Recognition of a TetR-type domain by a helical minibinder

A protein surface that mixes aromatic and aliphatic side chains with charged and polar ones sets a binder two tasks: to cover the oily groups closely, and to leave the polar groups with either water or a partner. The target here presented such a surface. It was a transcriptional regulator from Clostridiaceae containing a Firmicutes-type TetR C-terminal domain. All structures were computed, and every effect on binding was judged from a predicted interface rather than measured.

The target had this sequence: MNQILSNKELHNYENLCLYFAYFREHKKLINNLINSNLTNLLLERCSEFFHSLFSGMVCNKSYPREIEKYVIEYIAGGYYKVLIEWAKNGMKESDNEMAKIIYSLIV

The starting binder, 81 residues long, had this one: SKKKMRKKMKKFKKKLKKELEDYIDKNPDIIFKFAEEEDEEEDDDDDSTTSKTKKKLKKKLINAILEFAEIIMQAIIIALE

Backbone model:
């Protein structure tokens, strides 16, 4: 399950595992962000980016336009805060365990 | 499209860079915190005793945060499908 998959295989379990492995590789940077109180600034800018991105790309999704903004905030905010919480606790869960958690919460 | 995403990501990184520069200028102690936590991949450029060294560390810090921001954005895009 360690093979790198194409970008076309969005939401698959192996891609989530690879991203958590990447976050583990950058543990020191993430902890520095937490200790410097930069996580909220970064979250706010990520949220602005996703609203801009998905208002142009998610038109083909089944979500009504008035609900789409809440779905974006739910998934993006949830994913980000789960990542930060994991980092605060020393990244004790494996990359596979974290990928399972995110996958179960989105699906 | 892939081209639209790269253009939007470039605009995002430019805006975030300016905000990080301003935040760090108002909170300069952050540079020292990151320098203490930085890995051993430092350059061998020997201007470490000057204000140029602080400017270099600030640039490294901003670039690391921008790289992280791009990766977390890609991870969330995959989660949103």
């Amino acid at each position: 399950m360690n093979q790198i998959l194409s970008n076309k295989e969005l939401h698959n379990y192996e891609n989530l595992c690879l991203y958590f492995a990447y976050f583990r590789e950058h543990k020191k940077l993430i902890n520095n962000l937490i200790n410097s109180n930069l996580t909220n600034l970064l979250l706010e800018r990520c949220s602005e980016f996703f609203h801009s991105l998905f208002s142009g790309m998610v038109c083909n999704k089944s979500y009504p336009r008035e609900i789409e903004k809440y779905v974006i905030e739910y998934i993006a905010g949830g994913y980000y805060k789960v990542l930060i919480e994991w980092a605060k606790n020393g990244m004790k869960e494996s990359d596979n365990e974290m990928a399972k958690i995110i996958y179960s919460l989105i699906v | 499209s892939k081209k639209k995403m790269r253009k939007k990501m470039k605009k995002f990184k430019k805006k975030l860079k300016k905000e990080l520069e301003d935040y760090i200028d108002k909170n300069p102690d952050i540079i020292f915190k990151f320098a203490e936590e930085e890995d051993e991949e430092e350059d061998d450029d020997d201007d470490s005793t000057t204000s140029k060294t602080k400017k270099k560390l600030k640039k490294k810090l901003i670039n690391a945060i921008l790289e992280f921001a791009e990766i977390i954005m890609q991870a969330i895009i995959i989660a949103l499908e």

Binder helix 3 laid F68, I72, M73 and I76 against a largely hydrophobic face that included target F23, F49, F50, Y79 and Y80. Helix 1 packed around target F49 and L53, and its K15 and E19 formed salt bridges with target E48 and R45, respectively. Helix 2 met target L29, N32 and S36. Each variant was made from the best design so far, called the template.

The first variant combined L16M, A69S and A75L. Binder L16, in helix 1, had rested on target R45. In helix 3, A69 had grazed target L42, and A75 had lain against target Y19 and Y79. With these mutations, the complex was predicted to hold about as before. Binder M16 added target L42, S69 remained marginal, and L75 turned to target L16, F20 and F23. Nearby contacts were both gained and lost, so the changes may have offset one another. The starting design remained the template.

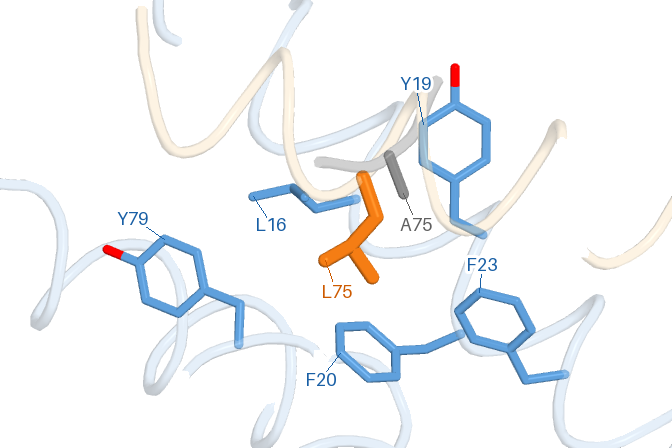
A75L is shown with the old side chain in gray, the new one in orange, and target L16, Y19, F20, F23 and Y79 in blue. Here and below, any dashes link polar atoms that lie close in one sampled model; the discussion ignores those that don't recur across predictions.

S1L changed the binder's N-terminal residue, which had only brushed target M57. Against the template, it was predicted to leave binding essentially unchanged, and it was not kept. The leucine found no lasting partner, probably because a loose chain end does little to hold a side chain in place.

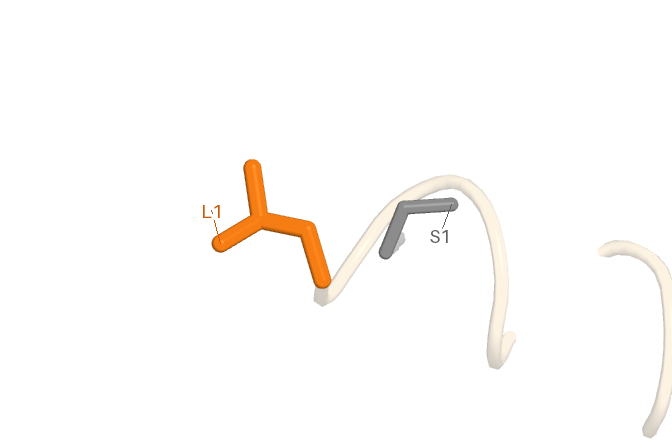
S1L is shown with no target residue close enough to be drawn.

M73W replaced a helix 3 methionine that had nestled among target C46, F49 and F50. This variant, set against the template, was predicted to be a weaker binder and was dropped. The tryptophan could not be placed with confidence, so its contacts were unknown. A plausible inference is that the rigid indole was too large for the space the methionine had occupied.

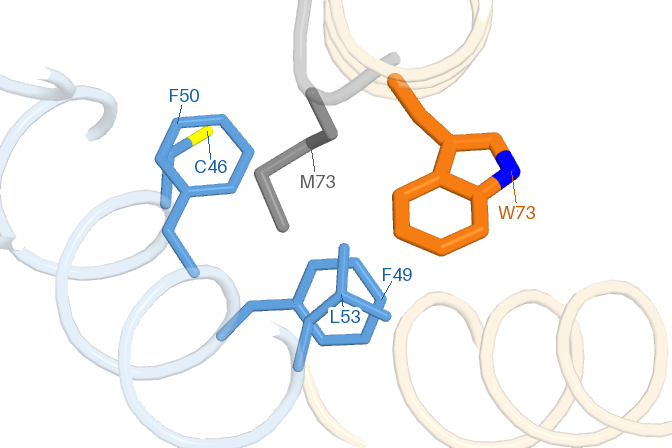
M73W is shown with target C46, F49, F50 and L53.

K33E reversed the charge of a helix 2 residue that had lightly touched target N32, N35 and S36. The modelled complex stayed about as stable as before, and the template was retained. The glutamate made no persistent contact, suggesting that charge mattered little at this edge.

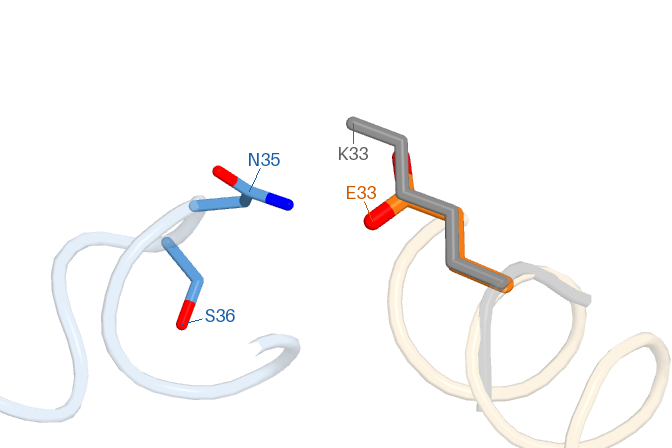
K33E is shown with target N35 and S36.

F12Y added a hydroxyl to a helix 1 ring that had lain against target R45, C46 and F49. Against the template, it was predicted to make little difference and was set aside. The tyrosine kept target F49 but exchanged R45 and C46 for S52, apparently an even trade.

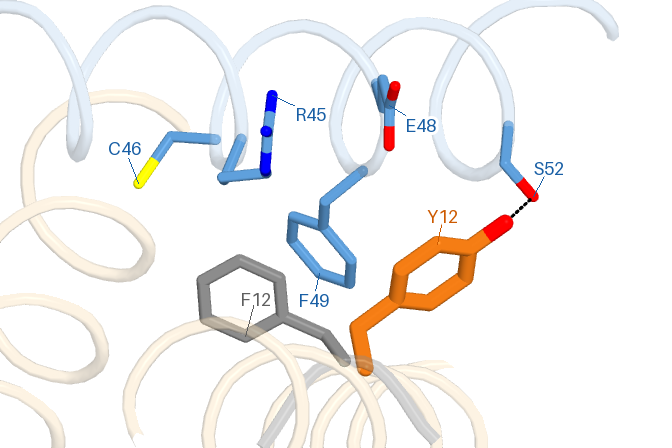
F12Y is shown with target R45, C46, E48, F49 and S52.

E37Q neutralized a binder loop residue that had leaned on target N32. The variant was computed to be an equivalent binder, so the template stood. The glutamine moved to target K28, and binder F34 lost target L29. The loop seemed able to settle in more than one way at little cost.

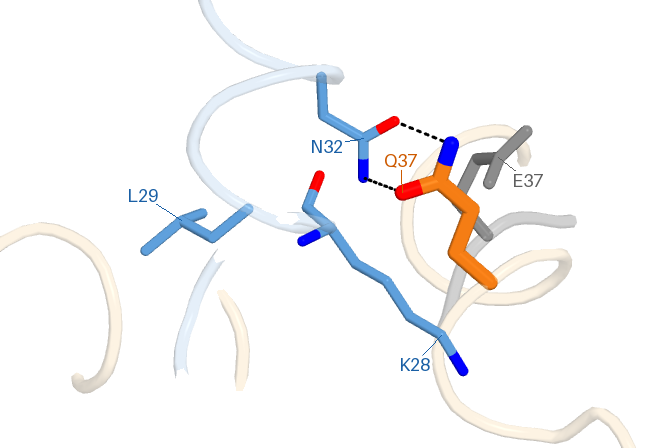
E37Q is shown with target K28, L29 and N32.

I78Q put an amide in place of a helix 3 isoleucine that had touched target N15 and Y19. Owing to this mutation, the complex was predicted to strengthen, and the variant became the template. The glutamine had the same partners, so contacts alone did not explain the gain. A polar group may have been better suited than a hydrocarbon to the neighborhood of an asparagine and a tyrosine.

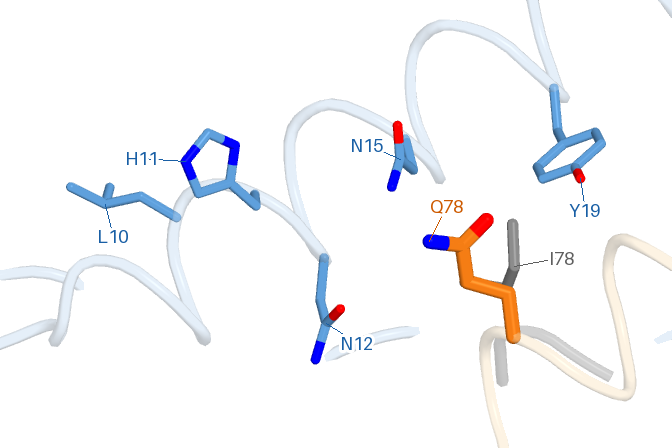
I78Q is shown with target L10, H11, N12, N15 and Y19.

K15H altered the helix 1 lysine that had paired with target E48 while lying near the like charge of target R45. Against the template, it left predicted binding much the same and was not adopted. The histidine engaged neither residue steadily, so relief from repulsion may have balanced the loss of the salt bridge.

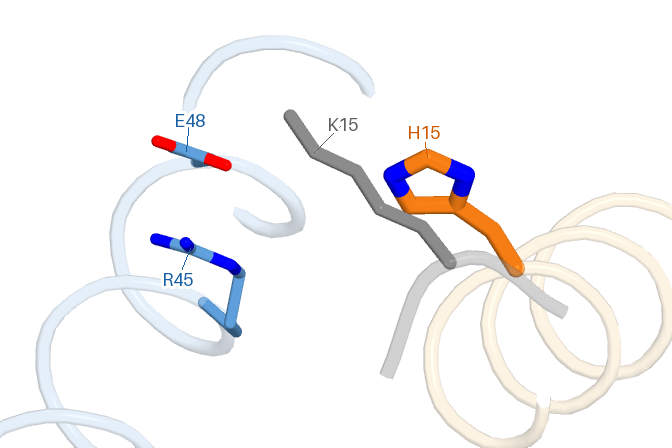
K15H is shown with target R45 and E48.

M5N, E37D and I72R were made together. In the template, M5 of helix 1 had covered target L53 and M57, loop residue E37 had hydrogen-bonded with target K28 and N32, and I72 of helix 3 had sat among target F23, Y80 and L83. The variant was predicted to bind more weakly than the template and was discarded. Binder N5 kept only target L53, and D37 touched target K28 without the former hydrogen bonds. Binder R72 lay against target C46 and Y80 and hydrogen-bonded to the backbone of target A76. That bond may not have repaid the cost of putting a charge in a hydrophobic pocket, although no mutation could be blamed individually.

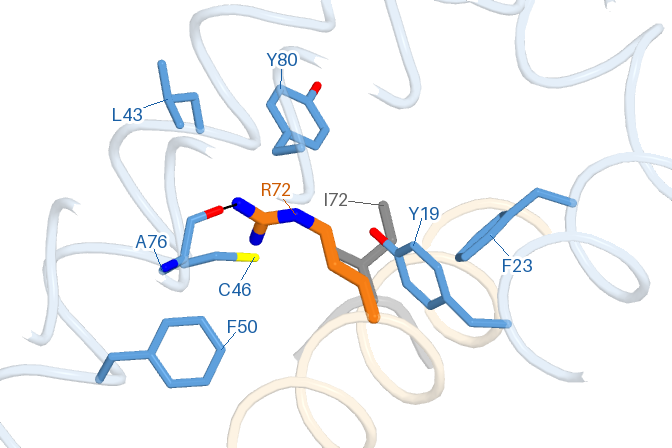
I72R is shown with target Y19, F23, L43, C46, F50, A76 and Y80.

M73L replaced the helix 3 methionine lying against target C46, F49 and F50. Owing to this mutation, the modelled complex grew stronger, and M73L joined I78Q in the template. The leucine kept the same partners, while binder M5 gained target F49, F68 gained target Y22 and I72 lost target L83. Leucine is close to methionine in volume but has less flexibility to lose on binding. Together with the tryptophan result, this suggested a pocket suited to a medium-sized aliphatic group.

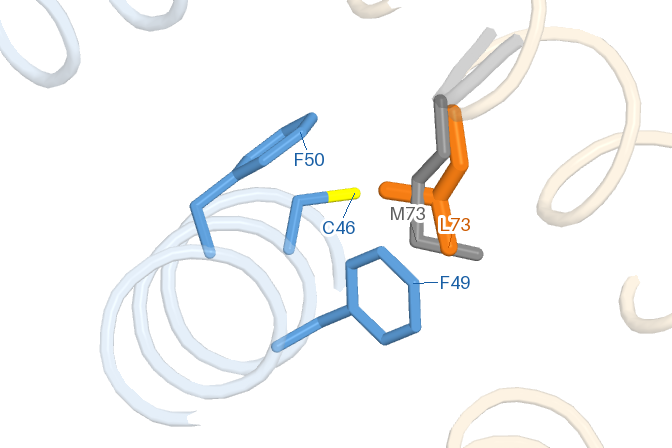
M73L is shown with target C46, F49 and F50.

K4N shortened a helix 1 residue that had touched target G56 and hydrogen-bonded to its backbone. Against the template, it was predicted to leave affinity about the same and was not kept. The asparagine had no stable contact, implying that the lysine's bond, probably in competition with water, had been worth little.

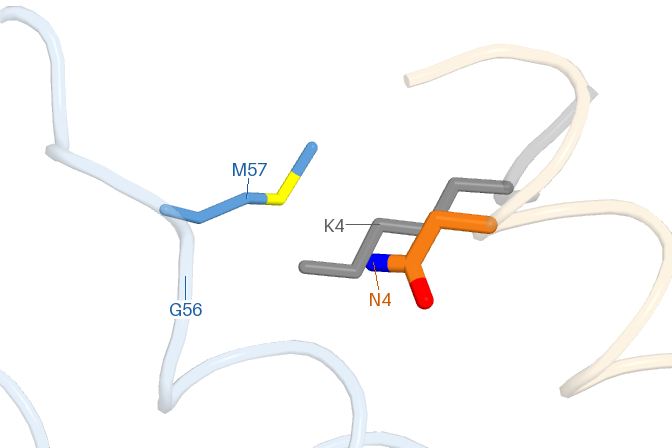
K4N is shown with target G56 and M57.

A79L enlarged a residue near the end of helix 3 that had touched only target Y79. This variant, set against the template, was predicted to be a stronger binder and took its place. The leucine retained target Y79 and reached target L16, I75 and I102. It probably filled a hydrophobic hollow that alanine had left open, outweighing the contacts lost between binder F68 and target Y22 and between binder Q78 and target Y19.

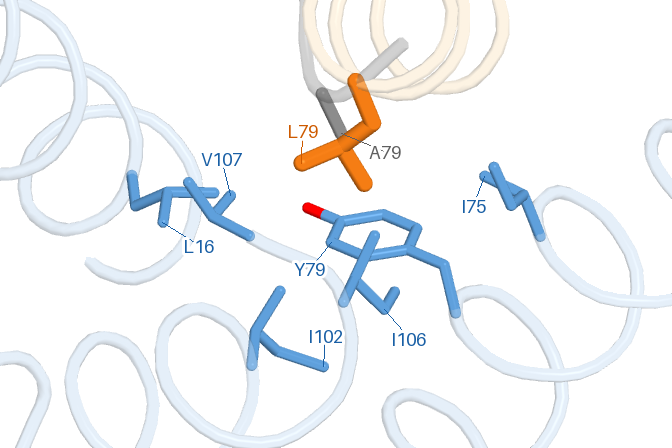
A79L is shown with target L16, I75, Y79, I102, I106 and V107.

Y23N replaced a helix 1 tyrosine that had rested on target L38 and hydrogen-bonded to the backbone of target S36. The complex was predicted to hold as before, and the template stood. The asparagine kept target L38 but lost the bond, while binder Q78 gained one to target N15. The tyrosine's bond appeared dispensable.

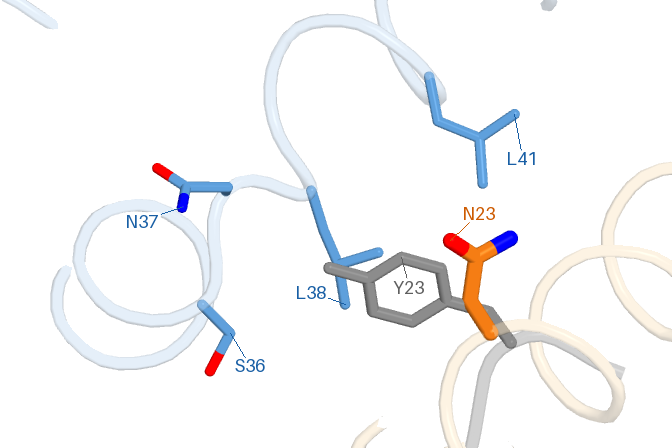
Y23N is shown with target S36, N37, L38 and L41.

L61R, A69S and E81Q came as a group. Neither L61 in helix 3 nor E81 at the binder's C-terminus had held a steady contact, and A69 had just reached target L42. Against the template, the group was predicted to make a better binder, and all three mutations were carried forward. Binder R61 still had no regular partner, S69 still grazed target L42, and Q81 brushed target N60 and K61. These faint contacts did not explain the gain, and no single mutation could be credited.

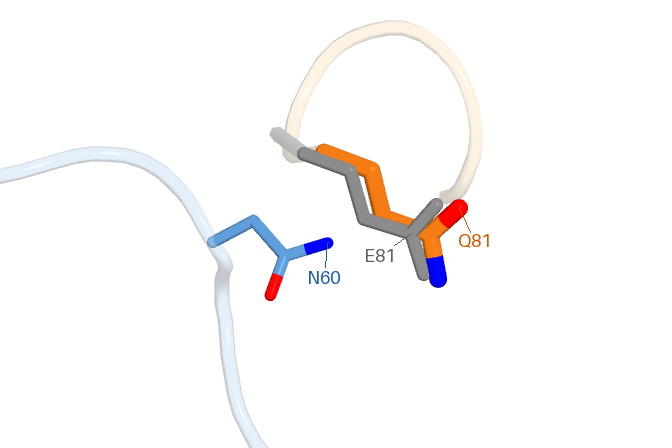
E81Q is shown with target N60.

A75S added a hydroxyl to the helix 3 alanine beside target Y19 and Y79. The variant was computed to bind about as well as the template and was not adopted. The serine kept both partners and hydrogen-bonded to target Y79. That bond may only have repaid the cost of removing the hydroxyl from water.

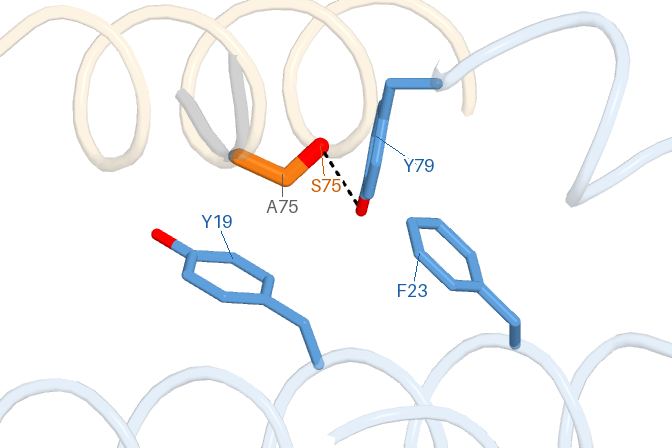
A75S is shown with target Y19, F23 and Y79.

E40K reversed a charge in the binder's acidic loop, at a position with no lasting target contact. The complex was expected to remain about as stable, and the template was retained. The lysine also went unpartnered, presumably staying in solvent.

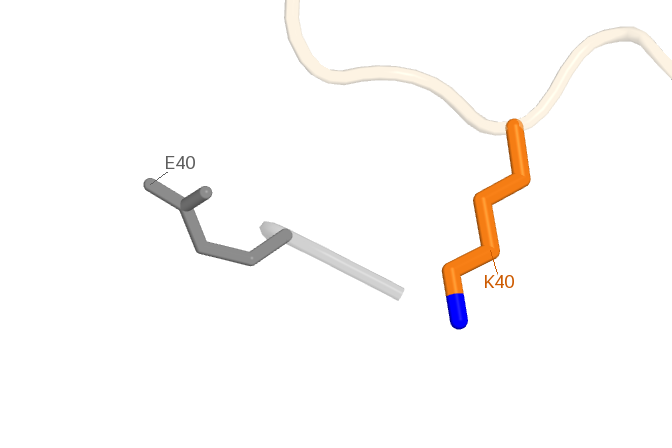
E40K is shown with the old binder laid onto the new pose and no target residue near enough to be drawn.

E38L put a hydrocarbon side chain in the same loop, where the glutamate had not steadily engaged the target. Against the template, it left predicted binding essentially unchanged and was set aside. The leucine was equally unengaged, apparently having no hydrophobic surface to settle on.

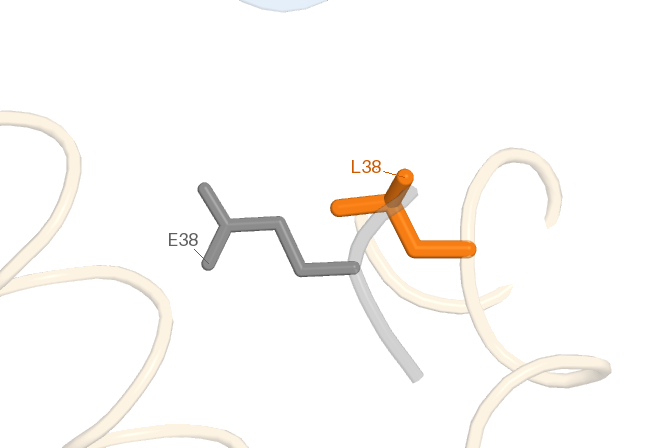
E38L is shown with the old binder superimposed on the new pose and no target residue within drawing range.

I71V trimmed a helix 3 residue that had lain against target Y19, Y22 and F23. This variant, set against the template, was predicted to be an equivalent binder and was not kept. The valine reached the same rings, so isoleucine's extra carbon seemed to contribute little.

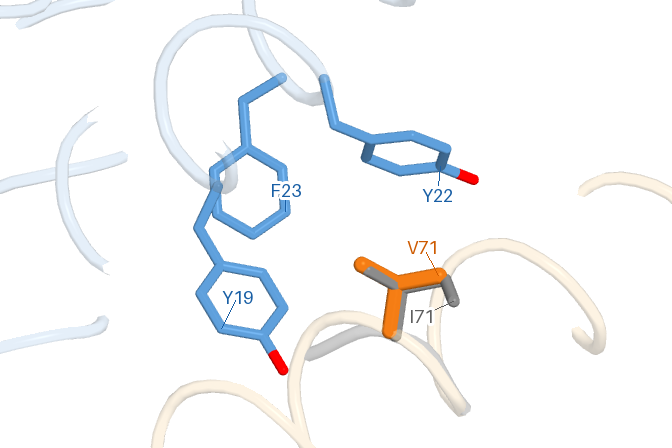
I71V is shown with target Y19, Y22 and F23.

The best design overall carried L61R, A69S, M73L, I78Q, A79L and E81Q. It was predicted to bind far better than the starting design, and its interface was modelled with confidence.

Its sequence was: SKKKMRKKMKKFKKKLKKELEDYIDKNPDIIFKFAEEEDEEEDDDDDSTTSKTKKKLKKKRINAILEFSEIILQAIIQLLQ

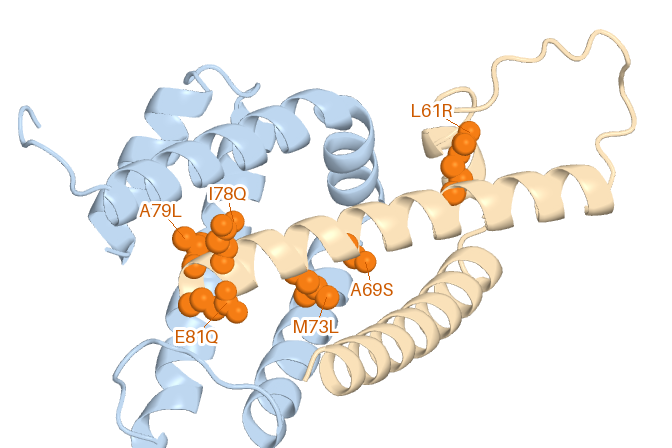
The final complex is shown with the target in pale blue, the binder in pale orange, and side chains that differ from the start as orange spheres.

Against this target, the predictions favored an interface carried by the hydrophobic face of binder helix 3, through F68, I71, I72, L73, I76, L79 and L80. Helix 1 supported it with M5, M9 and F12 around target F49 and a salt bridge from E19 to target R45. The clearest preferences in the binder were a medium-sized aliphatic side chain at 73, a leucine at 79 to reach target I75 and I102, and a polar glutamine at 78. Binder R61, S69 and Q81 were favored only as a set.

The predictions tolerated valine at binder position 71, serine at 75 and tyrosine at 12, and were largely indifferent to single changes in the acidic loop or to losing the peripheral polar contacts at 4, 15 or 23. They argued against a bulky aromatic ring at 73 and, less certainly because the mutations came together, against burying a charge at 72 while giving up hydrophobic cover at 5 and hydrogen bonds at 37.